# Designing a minibinder against archaeal ribosomal protein uL1

The target, large ribosomal subunit protein uL1 from Archaea: MELKELIKMVKEAKEKAKRRNFKQALELILTFNDLGLKKESLNINEVVKLPNPLSKSSKICVIADGDLNIRAQKAKADLVLNSIDLERLATRKREARKLSKEYDFFLAEATLMPKIGKILGPFLGPKGKMPSPLTSSSPLENIIQNLKGSIRVRTRGQYSIACKIGEEDLEDNKIAENALAVISVLEKKLPYGKKNIKNLIIKETMGRPIKVKVEV

The starting design, a minibinder of 65 residues: MSEYEKEMEEILKPQREQAERGEFTSEDFDAFEDFMMLMMFEKGYSPSQRREVRDYIRRTKREVQ

The site on the target includes a helical stretch from Ala110 to Gly125 and the loop and strand residues that follow, from Gly128 to Ser137, along with Asn45 and Arg152. It mixes nonpolar methionines and prolines with glycines, hydroxyl-bearing residues and positive charges. Every structure and binding outcome here is computed, and none is measured.

Each design mutates the baseline, meaning the best design so far. The first baseline is the starting design, which cannot be placed on the target with confidence. All mutations are in the binder.

Design 1. In what direction, if any, would p.Leu38His, in helix 2, move binding to the target? Result: Downward, by prediction. Histidine replaces a nonpolar side chain with a polar ring, but neither version of the binder has a reliable placement, so there are no contacts to explain the decline. The starting design remains the baseline.

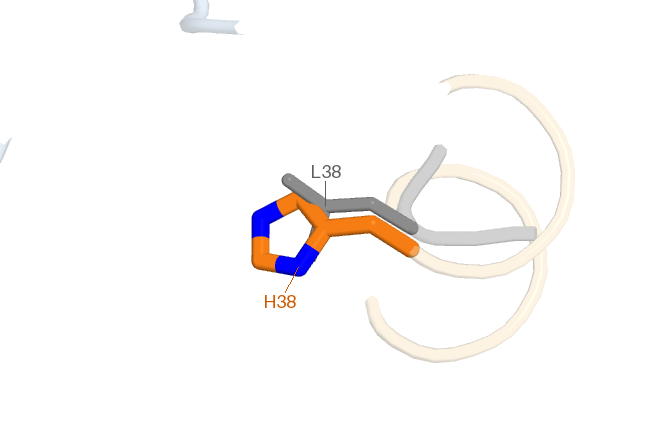
The p.Leu38His mutation with the old binder laid onto the new pose, the old side chain gray and the new one orange; target residues, blue in close-ups, are too distant to appear here. In every panel, a dashed line is a polar contact in that particular model; some don't hold up in repeat predictions, and the text doesn't count them.

Design 2. Would the p.Glu7Val variant, altered in helix 1, bind less well than the baseline? Result: Yes, it is predicted to bind less well. The binder's position is uncertain both before and after, so contacts offer no explanation. Valine generally suits a helix less well than glutamate does, which might contribute. The mutation is dropped.

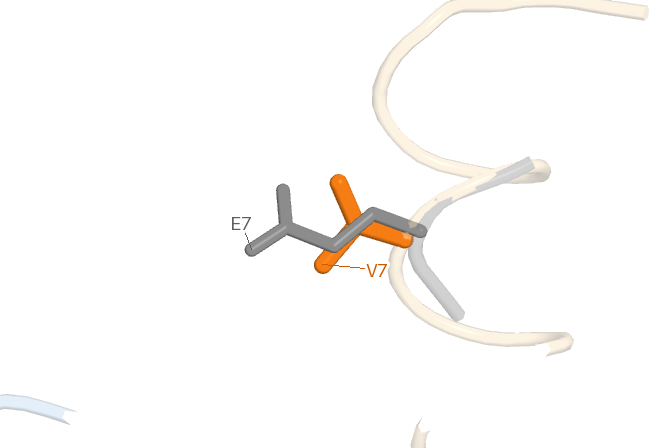
The p.Glu7Val mutation with the old binder laid onto the new pose and no target residue near enough to draw.

Design 3. Is the p.Gln15Phe variant, altered in helix 1, worth synthesizing if your goal is tighter binding? Result: Yes, likely worth it, as predicted binding is far better. The binder now takes a well-defined position, with its Phe15 resting against target Pro114. An aromatic ring offers a broad nonpolar face to a proline ring, which glutamine cannot do, and this pairing plausibly helps anchor the complex. This design becomes the baseline.

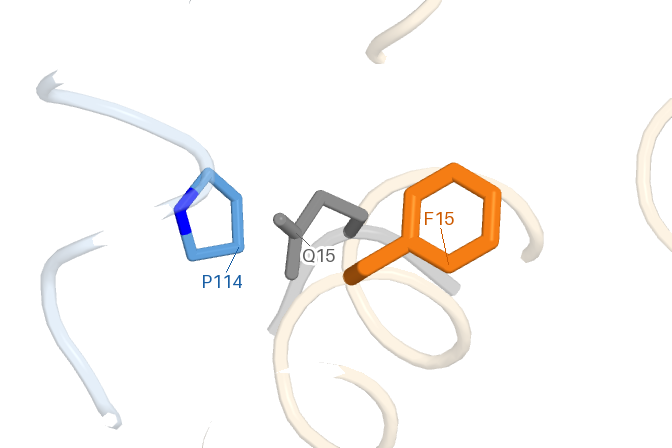
The p.Gln15Phe mutation beside target Pro114, with the old binder laid onto the new pose.

Design 4. Which way, if at all, would p.Phe24Tyr/p.Asp28Tyr move binding? Result: Steeply downward, in the prediction. In the baseline, binder Phe24 in the loop and Asp28 in helix 2 both lie against target Lys118, and Asp28 forms a salt bridge with it. With two tyrosines, the binder can no longer be placed reliably. Losing the negative partner for the lysine is a reasonable explanation, but the extra hydroxyl at position 24 could also matter. Neither mutation is kept.

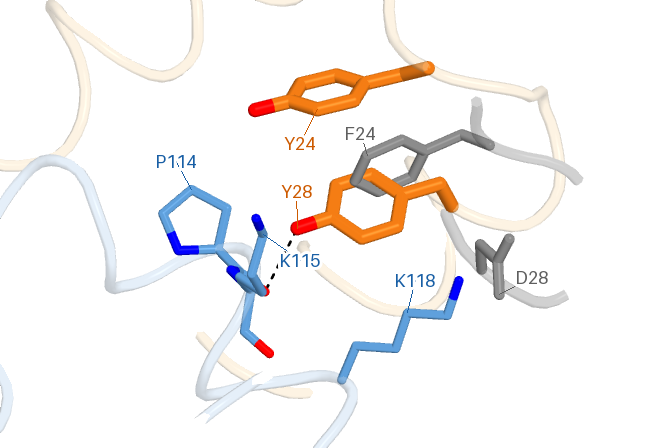
The p.Phe24Tyr/p.Asp28Tyr mutations with target Pro114, Lys115 and Lys118.

Design 5. Would the p.Phe24Val/p.Phe32Asn variant bind less well than the baseline? Result: Yes, it is predicted to bind far less well. In the binder's loop, Val24 loses the contact that phenylalanine makes with target Lys118. In helix 2, Asn32 still touches target Pro114, but with a small polar amide in place of a ring. Helix 1 contacts also rearrange: binder Lys6 leaves target Thr135 and Ser137, and binder Ile11 trades target Ala110 for Pro133. New contacts from binder Gln18 to target Thr111 and binder Ala31 to target Pro114 do not compensate. Lost aromatic surface is a likely cause, though the cost cannot be assigned to either mutation. The baseline stands.

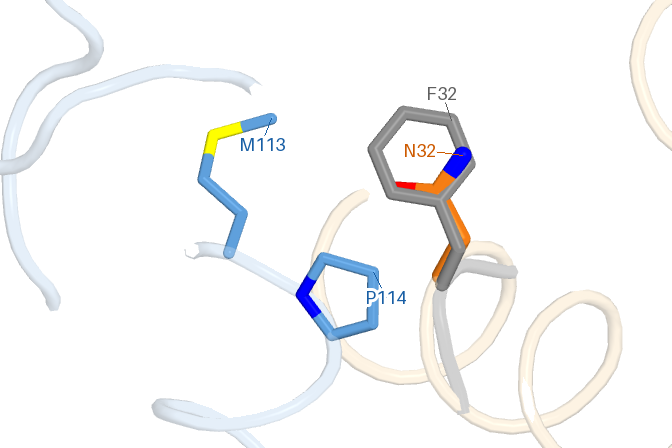
The p.Phe32Asn mutation with target Met113 and Pro114, the old binder laid onto the new pose.

Design 6. If you want tighter binding, is p.Phe41Tyr, in helix 2, worth making? Result: Probably not; predicted binding looks about the same. Binder Phe41 only grazes target Asn43, and tyrosine makes no lasting contact with the target. The position appears to lie at the margin of the interface, where an added hydroxyl has little to gain or disturb. The baseline keeps Phe41.

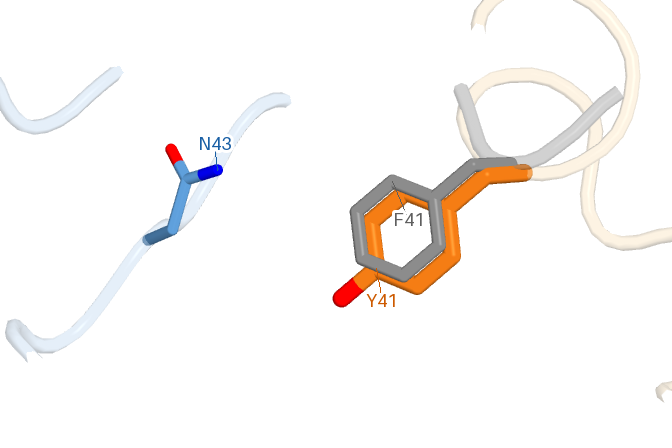
The p.Phe41Tyr mutation with target Asn43.

Design 7. In what direction, if any, would p.Glu10Thr/p.Pro14Glu, both in helix 1, move binding? Result: Predicted binding moves downward. Binder Glu10 lies against target Thr135, whereas Thr10 meets target Ala110. Binder Glu14 keeps the proline's contact with target Thr111 and adds Pro114. Meanwhile, binder Ile11 gains target Pro133, and binder Lys6 loses both its contact with target Thr135 and its hydrogen bond to Ser137. A looser hold on that target loop may outweigh the new contacts, although the two mutations cannot be judged separately. Both are discarded.

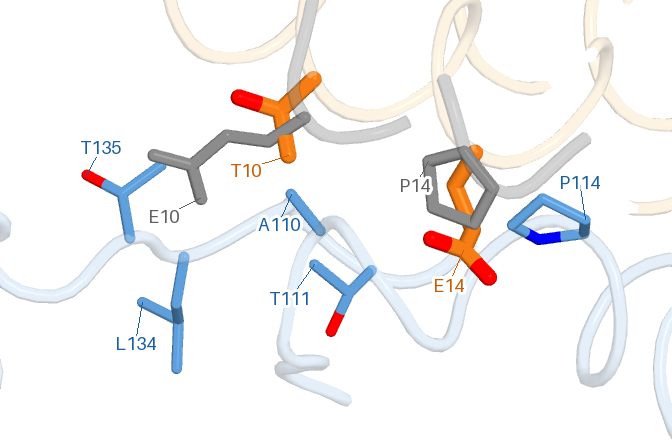
The p.Glu10Thr/p.Pro14Glu mutations with target Ala110, Thr111, Pro114, Leu134 and Thr135.

Design 8. Would p.Leu38His, now in a binder carrying Phe15, bind less well than the baseline? Result: No, it is predicted to bind better. Like leucine, His38 in helix 2 sits against target Gly125 and Met130, and it adds a hydrogen bond to the backbone of Gly125. Glycine leaves its backbone accessible, so a side chain that combines packing with polarity may suit this spot. The gain comes despite a lost hydrogen bond from binder Lys6 to target Ser137. The same mutation fares worse in design 1, which suggests that it helps only once the binder has a settled position. The new baseline carries Phe15 and His38.

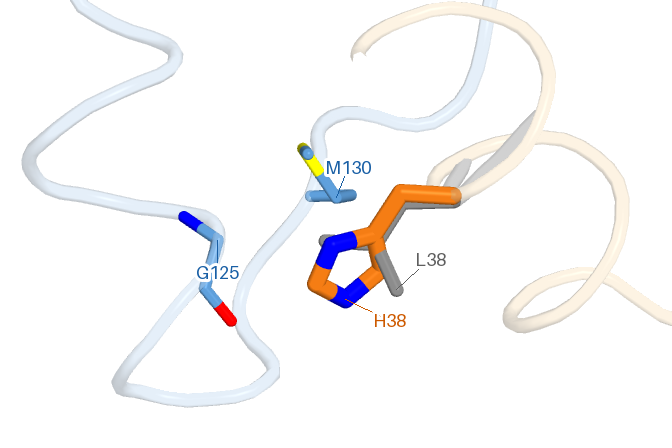
The p.Leu38His mutation with target Gly125 and Met130.

Design 9. Is p.Glu42Asn, in helix 2, worth synthesizing for tighter binding? Result: No, it is expected to bind far worse. Binder Glu42 lies against target Gly128 and Met130 and hydrogen-bonds to the Met130 backbone. Asparagine, shorter and uncharged, merely brushes target Asn45 and Gly128. Elsewhere, binder Glu3 loses its hydrogen bond to target Thr135, and binder Phe35 and His38 lose target Gly121 and Gly125, respectively, while binder Ile11 picks up target Pro133. Glutamate's reach, and perhaps its charge, seems to help keep helix 2 seated. The baseline is unchanged.

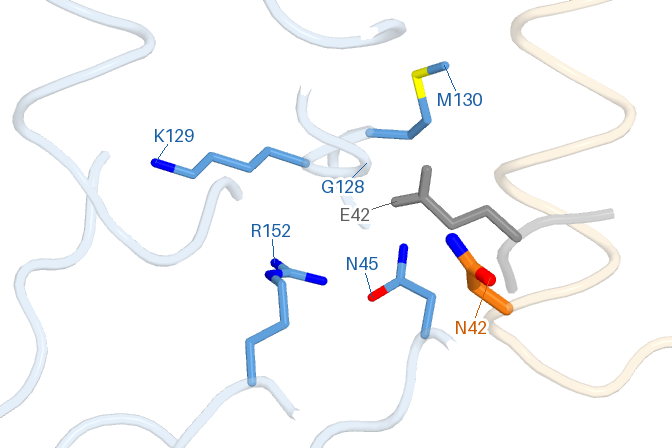
The p.Glu42Asn mutation with target Asn45, Gly128, Lys129, Met130 and Arg152.

Design 10. Which way, if at all, would p.Met39Phe/p.Glu42Gln, both in helix 2, move binding? Result: Far downward, as modelled. Binder Gln42 preserves glutamate's contacts with target Gly128 and Met130, including the backbone hydrogen bond. Binder Phe39 keeps methionine's contacts with target Met113 and Met130 and adds Pro133. The losses appear in helix 1: binder Glu3 gives up its hydrogen bonds to target Thr135 and Ser137, and binder Ile11 leaves target Ala110, joining binder Glu7 against target Pro133. Either the ring's bulk or the missing charge could be responsible, and this design cannot distinguish them. Neither mutation is carried forward.

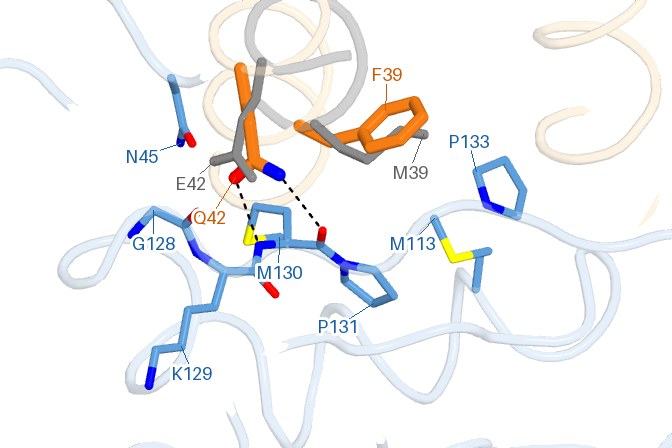
The p.Met39Phe/p.Glu42Gln mutations with target residues including Met113, Gly128, Met130 and Pro133.

Design 11. Would the p.Glu10Tyr/p.Phe32Glu variant bind less well than the baseline? Result: Yes, predicted binding is much weaker. In the baseline, binder Glu10 in helix 1 touches target Thr135, and binder Phe32 in helix 2 rests on target Pro114. The variant has no dependable placement, so its contacts are unknown. A carboxylate is probably a poor substitute for a ring beside proline, and tyrosine may be too bulky at position 10, but neither effect is isolated. Both mutations are dropped.

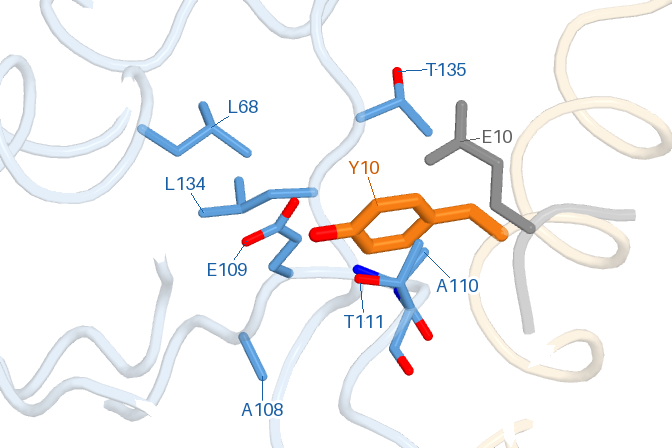
The p.Glu10Tyr mutation, with the variant laid onto the earlier design's pose, near target residues including Ala110, Thr111, Leu134 and Thr135.

Design 12. Is p.Phe35Asn/p.Lys43Phe, both in helix 2, worth making if the aim is tighter binding? Result: No, it is predicted to bind far worse. Binder Phe35 normally spreads across target Met113, Ile116, Gly117, Gly121, Met130 and Pro131, a nonpolar patch where glycines leave room for a ring. Binder Lys43 touches target Met130 and Ser132, hydrogen-bonding to the serine and to the methionine's backbone, although it sits near the like charge of target Arg152. After mutation, the binder has no well-defined position. Any relief from repulsion is presumably outweighed by losing the ring at 35, the hydrogen-bond donor at 43, or both. The baseline stays.

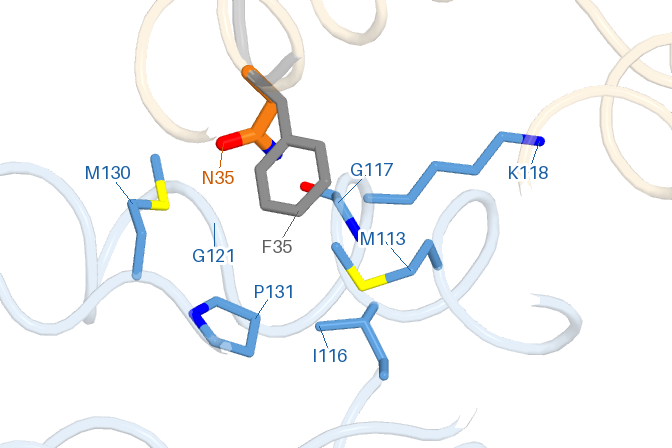
The p.Phe35Asn mutation, with the variant laid onto the earlier design's pose, among target residues including Met113, Gly117, Gly121, Met130 and Pro131.

Design 13. In what direction, if any, would p.Met39Phe alone move binding? Result: Sharply downward, by prediction. From helix 2, binder Met39 touches both target Met113 and Met130, whereas Phe39 here touches only Met130. As in design 10, binder Glu3 loses its hydrogen bonds to target Thr135 and Ser137, and binder Ile11 moves from target Ala110 to Pro133. Binder Gln18 gains a hydrogen bond to the target Thr111 backbone and binder Phe24 reaches target Pro114, without making up the difference. Both designs suggest that a rigid ring shifts the interface where flexible methionine fits. This mutation is enough for a large loss, so the effect of Gln42 remains unknown. Met39 is retained.

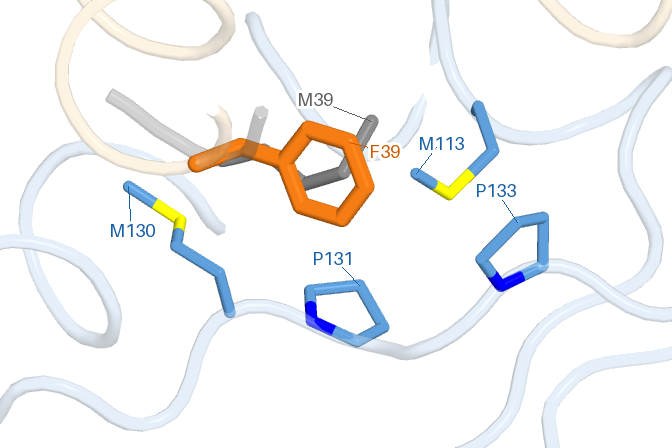
The p.Met39Phe mutation with target Met113, Met130, Pro131 and Pro133.

Design 14. Would the p.Glu10Pro variant, altered in helix 1, bind less well than the baseline? Result: Yes, far less well in the prediction. Binder Pro10 touches target Thr135 just as glutamate does, but contacts on either side of it disappear. Binder Glu3 loses its hydrogen bonds to target Thr135 and Ser137, and binder Phe15 comes off target Pro114, while binder Ile11 again gains target Pro133. Proline lacks the backbone amide hydrogen that a helix relies on, so it may distort helix 1. The mutation is not kept.

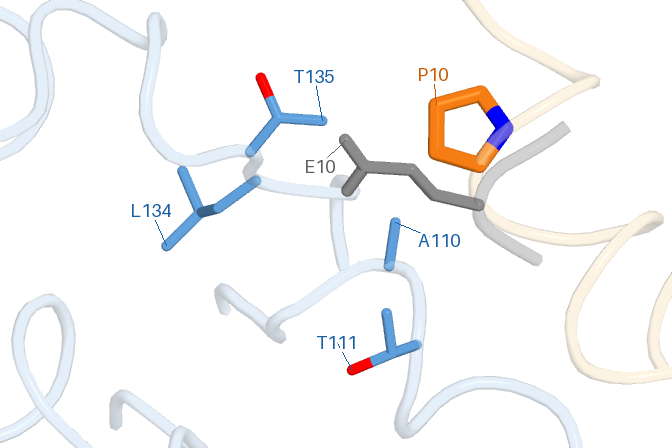
The p.Glu10Pro mutation with target Ala110, Thr111, Leu134 and Thr135.

Design 15. Is the p.Phe24Trp/p.His38Glu variant worth synthesizing for tighter binding? Result: Yes, likely so, as it is predicted to bind better. In this baseline, binder Phe24 in the loop has no persistent target contact, whereas the larger Trp24 reaches both target Pro114 and Lys118. In helix 2, Glu38 gives up histidine's hydrogen bond but stays against target Gly125 and Met130. Binder Glu42 also gains a salt bridge with target Arg152. The broader ring may help, as may extra negative charge at a site bearing lysines and arginine, but neither mutation can take the credit alone. Both are kept.

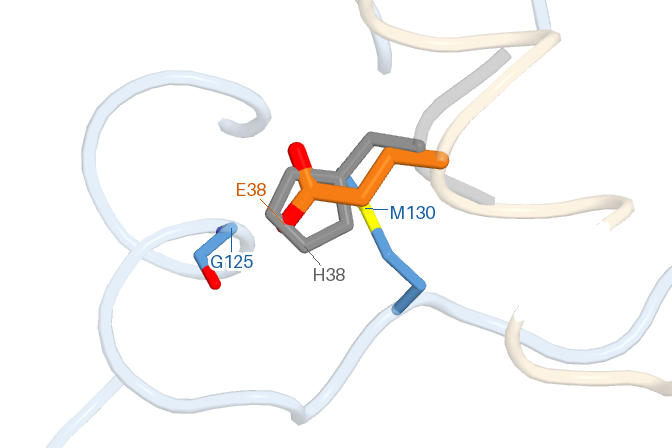
The p.His38Glu mutation with target Gly125 and Met130.

The best design overall is design 15, which differs from the start by p.Gln15Phe/p.Phe24Trp/p.Leu38Glu. It is predicted to bind far better than the starting design, and its interface is modelled with confidence.

Its sequence is: MSEYEKEMEEILKPFREQAERGEWTSEDFDAFEDFMMEMMFEKGYSPSQRREVRDYIRRTKREVQ

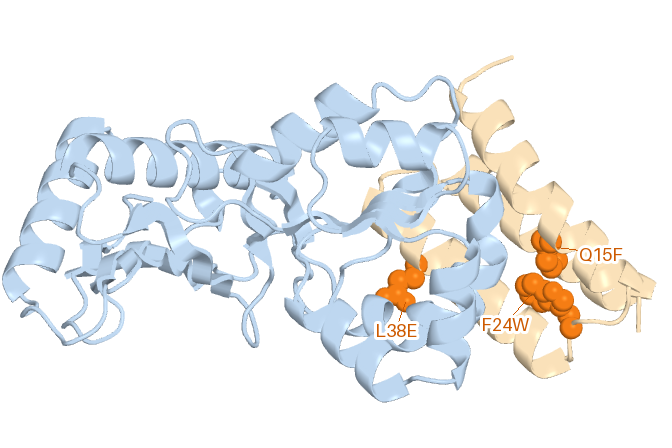
The whole final complex, with the target pale blue, the binder pale orange and the side chains that differ from the start shown as orange spheres.

What, then, does this target want from a binder? The predictions favor aromatic rings around target Pro114, supplied by binder Phe15, Trp24 and Phe32, of which only Phe15 shows its benefit in isolation. On the nonpolar patch around target Met113 and Met130, they favor keeping a ring at binder position 35 and flexible methionine at 39.

Around that core, the favored design pairs binder Asp28 with target Lys118 and the long, acidic Glu42 with target Arg152. Binder Glu42 and Lys43 both hydrogen-bond to the target Met130 backbone. Once the binder is seated, position 38 suits a polar side chain that can still lie against target Gly125 and Met130. An undistorted helix 1 appears to keep binder Ile11 on target Ala110, and binder Glu3, Lys6, Glu7 and Glu10 along the target loop from Thr135 to Ser137.

The predictions argue against phenylalanine at binder position 39, asparagine at 42 and proline at 10, and show no gain from tyrosine at 41. Less directly, because those mutations come in pairs, they discourage removing the rings at 24, 32 and 35 or the charges at 28 and 43. An added contact is not enough in itself: every design in which binder Ile11 gains target Pro133 is predicted to bind worse, so judge each mutation by what happens across the whole interface.